The target was a cytochrome c domain-containing protein from Myxococcota.

Target sequence: MRPSILALSVLLAGACYDPVHADEVAALGPETPGIPEGPTHRAGQRCTTCHGGRGPSDTEYSLAGTVSRTRGKPEPLVDGTVSFTDAAGKTISATTNSVGNFWITKDSFDPVFPVRVTLQGEGIFRRMTTSIGRDGGCATCHRAEGSDPQHTGPIFLRLE

Starting minibinder sequence: FNYYDVFERQYLFVKKNLGKKALEEYKKLVSQFAERLTKAQNDEEFDEVMKEVEKEYLKLLKSQ

The two are predicted to dock like this:
């Protein structure tokens, strides 16, 4: 039989471990060489995999994503405004950075779902015609690789 | 995002046909409605604001 103290420690560690979520984190792969952890890392990935409260990051986001300037092109939207209005009528905004990333921490905004989304920049205003039901990781649906019926492509500001 | 292309269509028309000064007026028009459009709680509220946007857009076109 294993030592009681060591067995208890293993059980406690096992109780905190989620192998399915750990596999999701690992599937994102390593950081891009030359881009350190920080505001410009992992553009286009699902930020809430690490920042969703169950991942390795201590900083929890309620909403996060990445925005392209133009449909089908890799150029990021820089200095775009993404705005979120929750079911309680509270509105908050985030500005996209040099790689198109935006985030809102759960401490600053813990939305009441559903959440409606708008995007503006460069004199153009765009609305998400559906709402976010419960998952503020925009890349859950707005996948960089996918535009099949179950996923839509990256968020973009301009058609052309 | 499912796409509502009214603003991009208007932007492109003003930029191509009316020049830089009119484009800056158009950007200001969009800015004055952005908060109301963002805060709309349903499609009906959104569409009511869009009716006002179209009215102001037509005024902008006529003033050129």
């Amino acid at each position: 039989m294993r030592p009681s103290i060591l067995a208890l420690s293993v059980l406690l560690a096992g109780a905190c471990y989620d192998p399915v979520h750990a596999d999701e984190v690992a599937a994102l792969g390593p950081e891009t060489p030359g881009i350190p952890e920080g505001p410009t890392h992992r553009a286009g990935q699902r930020c809430t995999t690490c920042h969703g409260g169950r991942g390795p990051s201590d900083t929890e986001y309620s909403l996060a994503g990445t925005v392209s300037r133009t449909r089908g092109k890799p150029e990021p939207l820089v200095d775009g405004t993404v705005s979120f209005t929750d079911a309680a009528g509270k509105t908050i905004s985030a500005t996209t950075n040099s790689v198109g990333n935006f985030w809102i921490t759960k401490d600053s905004f813990d939305p009441v779902f559903p959440v409606r989304v708008t995007l503006q920049g460069e004199g153009i205003f765009r609305r998400m015609t559906t709402s976010i039901g419960r998952d503020g990781g925009c890349a859950t649906c707005h996948r960089a690789e996918g535009s099949d019926p179950q996923h839509t492509g990256p968020i973009f500001l301009r058609l052309e | 995002f499912n796409y509502y292309d009214v603003f991009e269509r208007q932007y492109l028309f003003v930029k191509k046909n009316l020049g830089k000064k009119a484009l800056e007026e158009y950007k200001k028009l969009v800015s004055q409605f952005a908060e109301r459009l963002t805060k709309a709680q349903n499609d009906e509220e959104f569409d009511e604001v869009m009716k006002e946007v179209e009215k102001e857009y037509l005024k902008l076109l006529k003033s050129q």

All structures and binding outcomes here were computed predictions, not laboratory measurements.

The first design combined the binder edits Lys27Asn and Ala34Leu, and was predicted to destabilize the complex greatly relative to the start. On the binder's second helix, Lys27 had rested against target Gly123 and Ala34 against target Phe125. The edited binder had no reliable placement. Leucine may have been too bulky beside that aromatic ring, though either edit could have been responsible.

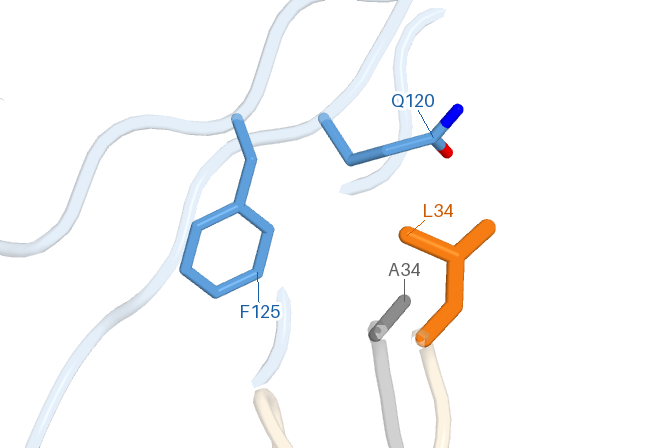
Ala34Leu, with the old side chain in gray, the new one in orange, and target Gln120 and Phe125 in blue. The close-ups each come from a single predicted structure, whose polar contacts are dashed; the text counts only contacts that most of the models share.

The Tyr3Glu and Ala34Gln design seemed, in the prediction, to bind less strongly than the current lead, still the starting sequence. Tyr3, on the first helix, had lain against target Arg126. Glutamate might in principle pair with arginine, but no dependable pose emerged. Losing the ring, or putting a longer polar group beside target Phe125, could have outweighed any attraction.

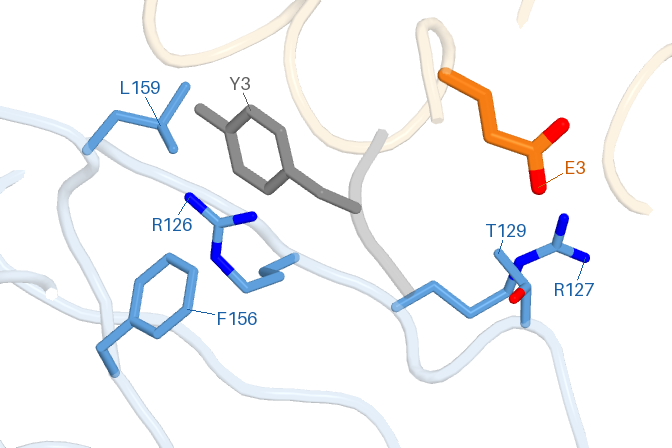
Tyr3Glu overlaid on the earlier pose, with target Arg126, Arg127 and Thr129.

For Gln41Pro with Asn42Ser, the predicted outcome against the current lead was a gain. Both lay in the loop after the second helix. Gln41 had grazed target Thr85, Gly89, Arg116 and their neighbors, whereas proline brushed only Arg116, and serine gave up the faint contact Asn42 had made there. Elsewhere, binder Lys39 settled against target Thr91, perhaps because the loop had changed shape. Both edits were carried forward.

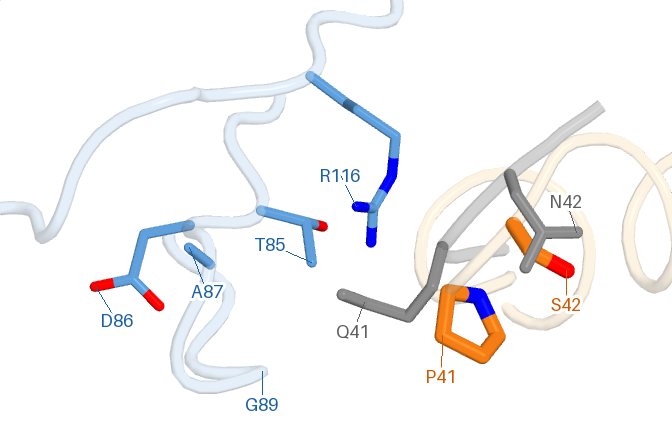
Gln41Pro and Asn42Ser near target Thr85, Gly89 and Arg116.

Checked in silico, Ala34Leu with Ala40Glu looked like a severe downgrade from the current lead. Ala34 had sat against target Phe125, while Ala40, in the loop, had just reached target Arg116. Despite offering that arginine an opposite charge, the binder could not be placed with confidence. Suspicion again fell on bulk at position 34.

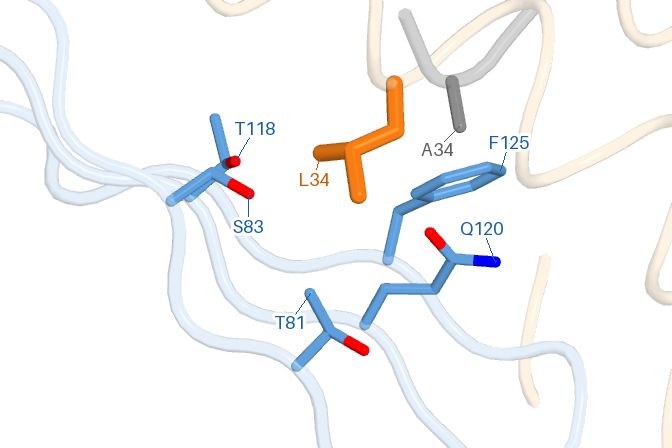
Ala34Leu with target Thr118, Gln120 and Phe125.

Together, Phe1Lys, Phe7Glu and Glu8Met were predicted to leave the complex far less stable. In the current lead, Phe1 had touched target Arg127 and Phe7 had met target Phe125. Glu8, next to Phe7 on the first helix, had hydrogen-bonded to the backbone of target Leu159 and Glu160. No trustworthy pose remained, plausibly because two rings had become charges and methionine could not replace those bonds.

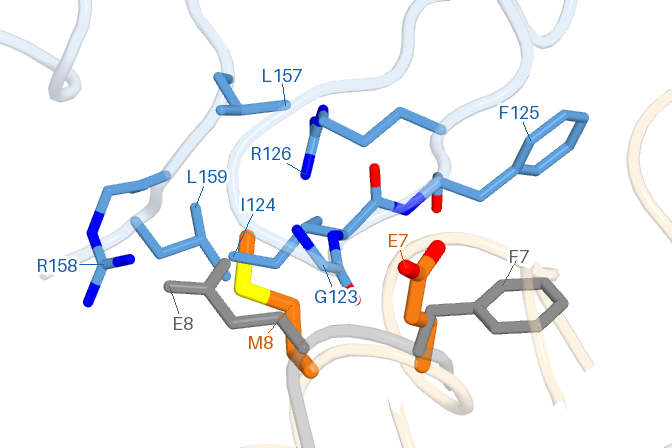
Glu8Met and Phe7Glu overlaid on the earlier pose, with target Phe125, Arg158 and Leu159.

The design with Thr38Gln and Asp43Gln appeared, as modelled, to bind far more weakly than the current lead. Thr38, on the second helix, had hydrogen-bonded to target Thr118 and, through its own backbone, to target Thr85. Asp43, on the third, had formed a salt bridge with target Arg127. Glutamine is longer than threonine and lacks aspartate's charge, and either difference might explain why the binder's position became uncertain.

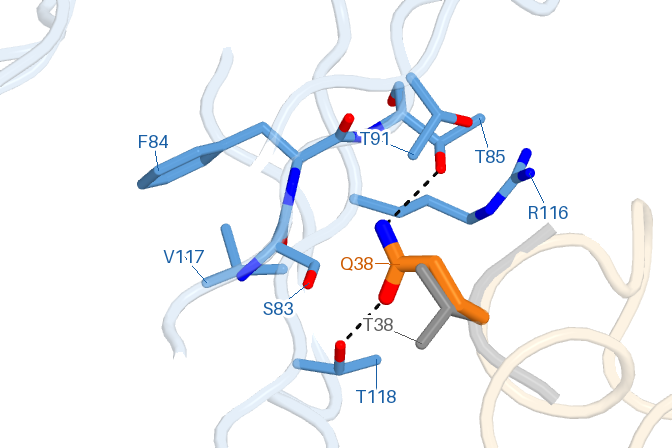
Thr38Gln among target Thr85, Thr91 and Thr118.

The computed result of Tyr4Asp, Glu35Asp and Pro41Gln was a gain over the current lead. On the first helix, Tyr4 had skimmed target Arg126, Thr129 and Phe156; aspartate lightly touched Arg126 and Arg127, where its negative charge may have helped. The restored Gln41 hydrogen-bonded to the backbone of target Gly89, which proline's side chain cannot do. Position 35 had no lasting contact before or after. All three edits were kept, though their shares of the gain were unknown.

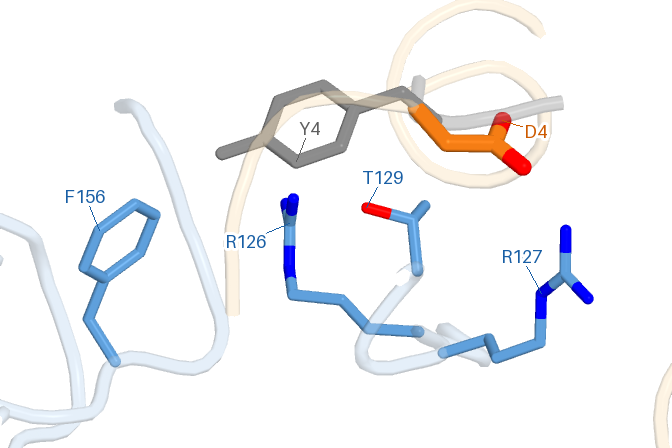
Tyr4Asp beside target Arg126, Arg127, Thr129 and Phe156.

Tested computationally, Asp5Trp with Lys39Glu looked like a wash, and the current lead stayed. Asp5, on the first helix, had contacted target Leu159, and the larger tryptophan also reached Arg126 and Phe156. However, Glu39 only grazed target Thr85 and Thr91, and binder Gln41 lost its hydrogen bond. The added and lost contacts may have cancelled out.

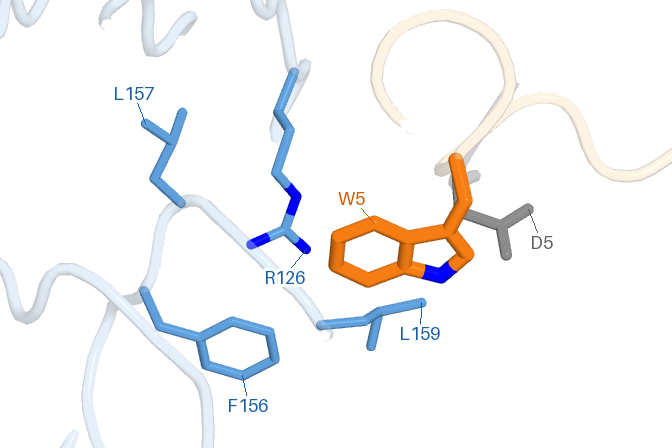
Asp5Trp with target Arg126, Phe156 and Leu159.

Asn2Ser and Glu8Asn were predicted to stabilize the complex, and this design became the current lead. Position 2 made only glancing contacts either way. Glu8 had paired with target Arg126 and bonded to the backbone of Leu159 and Glu160. Asn8 bonded instead to the backbone of target Leu157 and Leu159, while staying against Arg158 and Leu159. An amide can both donate and accept hydrogen bonds, which may suit exposed backbone. Binder Lys16 also gained a salt bridge to target Glu160, although binder Tyr11 left target Gly123 and binder Gln41 lost its bond to target Gly89.

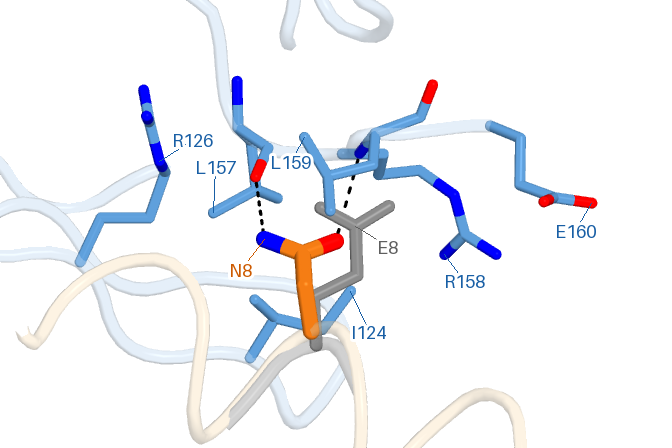
Glu8Asn alongside target Arg126 and Leu157 through Glu160.

The Phe7Tyr and Ala34Ile design was expected to bind much less strongly than the current lead. Both positions still contacted target Phe125, and isoleucine additionally reached target Gln120, so the contacts alone did not explain the drop. A partly buried hydroxyl or a branched side chain may have spoiled a close fit.

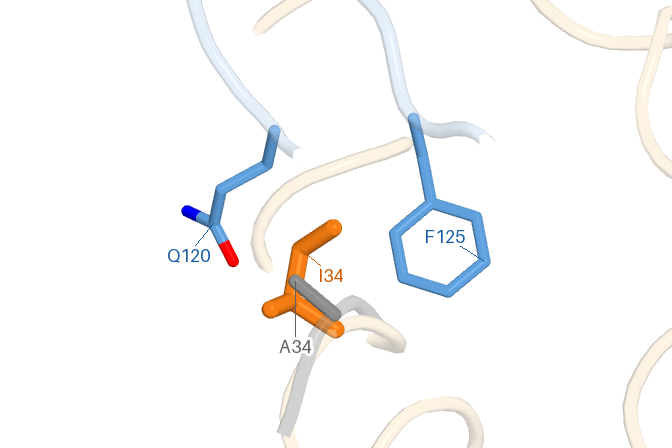
Ala34Ile next to target Gln120 and Phe125.

Relative to the current lead, Asn8Tyr with Leu37Trp gave a large predicted loss. Asn8 had bonded to the target's backbone, and Leu37, on the second helix, had pressed against target Phe125. With large aromatic groups at both sites, no convincing arrangement was found. Lost hydrogen bonds and crowding were both plausible causes.

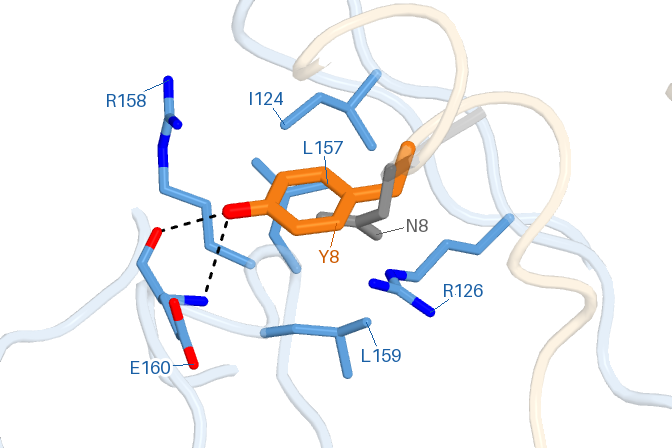
Asn8Tyr with target Leu157, Arg158 and Leu159.

In silico, Leu12Ala with Lys27Thr looked level with the current lead and was not adopted. Shortening Leu12 on the first helix removed its contact with target Glu160, and binder Lys16 lost its salt bridge there too. Threonine, like lysine, lay against target Gly123. Binder Asn8, Tyr11 and Gln41 picked up interactions with target Ile124, Gly123 and Gly89, respectively, possibly making up the difference.

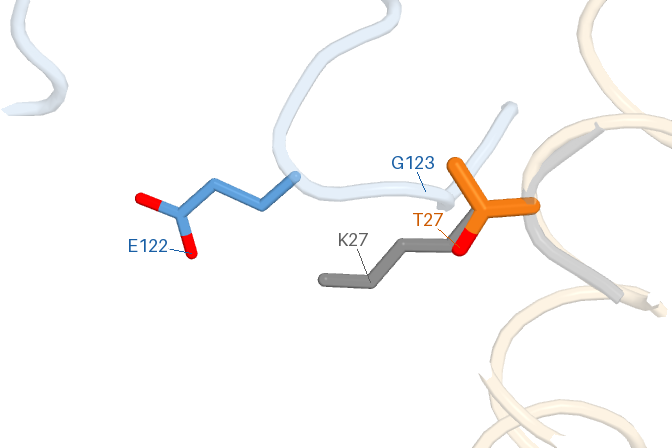
Lys27Thr near target Glu122 and Gly123.

Ser2Asp and Asp4Tyr left the predicted stability of the complex about unchanged, so the current lead stood. Ser2 had brushed target Thr129, and Asp4 by now had a salt bridge to target Arg126. Neither replacement held a steady contact, while binder Gln41 regained its bond to target Gly89. That salt bridge therefore appeared dispensable in this setting.

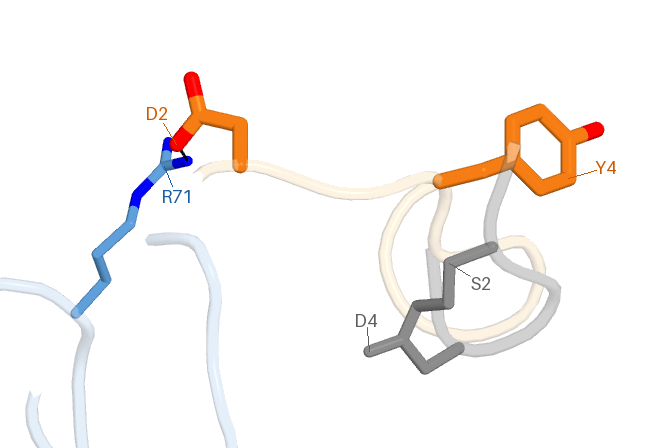
Asp4Tyr and Ser2Asp, with the old binder overlaid on the new pose and target Arg71 drawn.

The Leu12Thr and Lys39Glu design seemed, by computation, to bind about as strongly as the current lead, which was retained. Leu12 had leaned on target Glu160 and Lys39 on target Thr91, and both contacts faded to a light touch. Neither was likely to have been a main support of the interface.

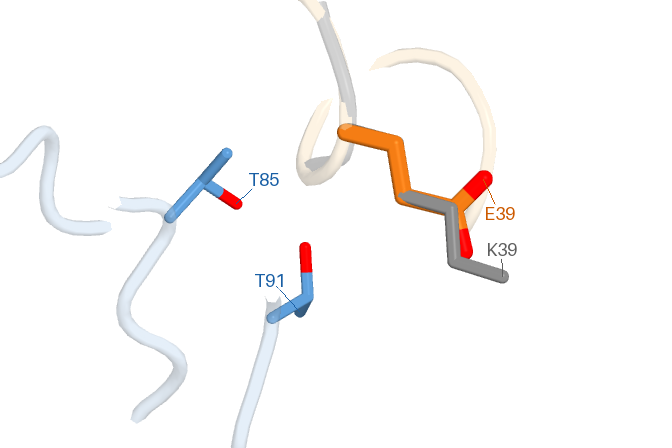
Lys39Glu beside target Thr85 and Thr91.

The modelled outcome for Asp4Glu, Phe7Leu and Lys15Leu, all on the first helix, was a heavy loss against the current lead. Glutamate preserved the charge that had paired with target Arg126, and replacing Lys15 removed a positive charge near target Arg158. Both seemed chemically mild, yet the binder had no credible pose. Losing the Phe7 ring against target Phe125 was the likeliest cause, though it was not tested alone.

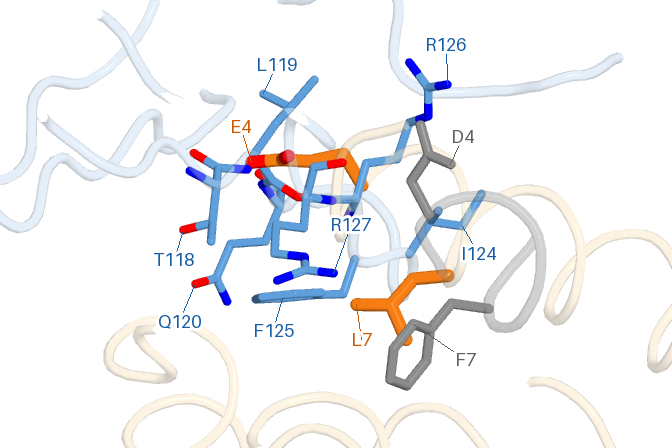
Asp4Glu and Phe7Leu overlaid on the earlier pose, with target Phe125, Arg126 and Arg127.

Evaluated in silico, Asp4Asn with Phe7Tyr looked like a major downgrade from the current lead. Asn4 traded the salt bridge for contact with target Arg126 and Thr129 and a hydrogen bond to the backbone of Arg127. Tyr7 stayed against target Phe125. Since an earlier design had lost the same salt bridge without evident cost, and both Tyr7 designs fared badly, the added hydroxyl was the stronger suspect.

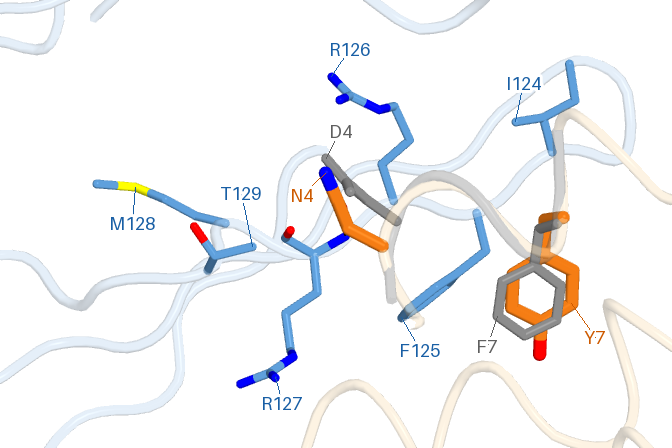
Asp4Asn and Phe7Tyr with target Phe125, Arg126, Arg127 and Thr129.

Ser2Phe, Leu37Gln and Ala40Asp were predicted to destabilize the complex sharply. In the current lead, Ser2 and Ala40 had only skirted target Thr129 and Arg116, respectively, whereas Leu37 had helped cover target Phe125. The new design could not be positioned reliably, perhaps because polar glutamine made a poor neighbor for that ring.

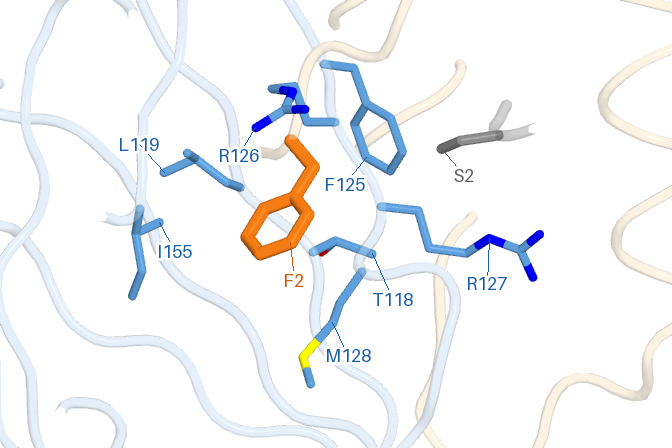
Ser2Phe overlaid on the earlier pose, with target Arg126, Arg127, Met128 and Ile155.

The design carrying Asp4Tyr, Leu37Phe and Gln41Met appeared in the prediction to bind far less strongly than the current lead, and had no well-defined pose. Gln41 had rested on target Gly89 and bonded through its own backbone to target Arg116. Asp4Tyr, which removed the partner of target Arg126, had been tolerated before. That pointed toward the larger Phe37 beside target Phe125, the methionine in the loop, or both.

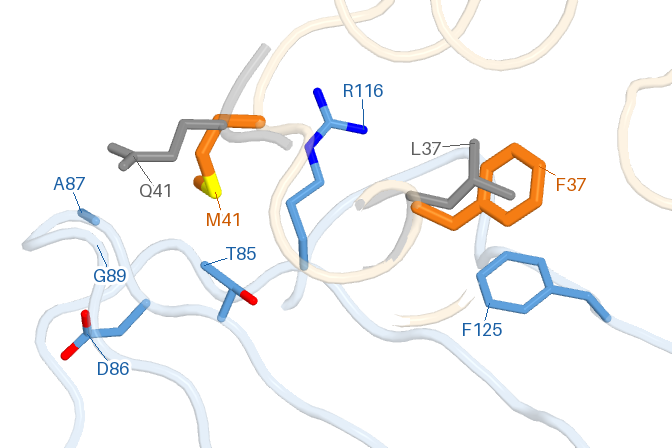
Gln41Met and Leu37Phe with target Gly89, Arg116 and Phe125.

The best design overall was the one that introduced Asn2Ser and Glu8Asn, and it also carried Tyr4Asp, Glu35Asp and Asn42Ser. It was predicted to bind far better than the start, with a confidently modelled interface.

Final sequence: FSYDDVFNRQYLFVKKNLGKKALEEYKKLVSQFADRLTKAQSDEEFDEVMKEVEKEYLKLLKSQ

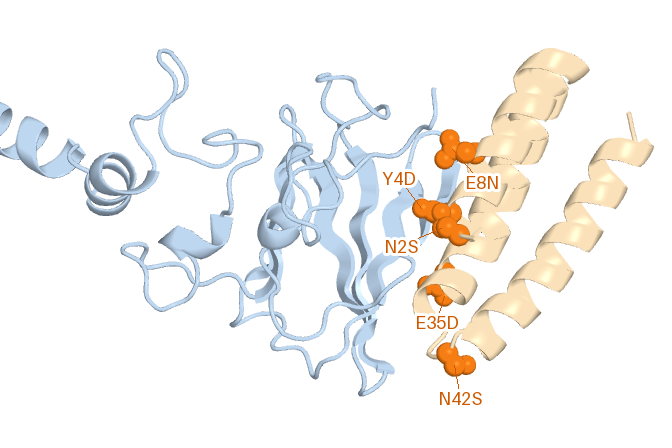
The whole final complex, with the target in pale blue, the binder in pale orange and side chains that differ from the start as orange spheres.

Above all, the predictions favored a snug, nonpolar surround for target Phe125, built from binder Phe7, Ala34, Leu37 and Phe46. Every design that altered position 7, 34 or 37 did worse, although each carried other edits, and Phe46 was never varied. The apparent preference was a plain aromatic ring at 7, a very small side chain at 34 and a medium aliphatic one at 37.

Around that core, the predictions favored short polar groups: binder Asn8 against the backbone of target Leu157 and Leu159, Thr38 beside target Thr85 and Thr118, and acidic Asp43 facing target Arg116 and Arg127. The salt bridges from binder Asp4 and Lys16 suited the target's charges but seemed replaceable, and binder positions 2, 5, 12, 27 and 39 accepted some change. The edits to avoid were those that added bulk or polarity around target Phe125, removed the ring at position 7, or replaced Thr38 and Asp43 together.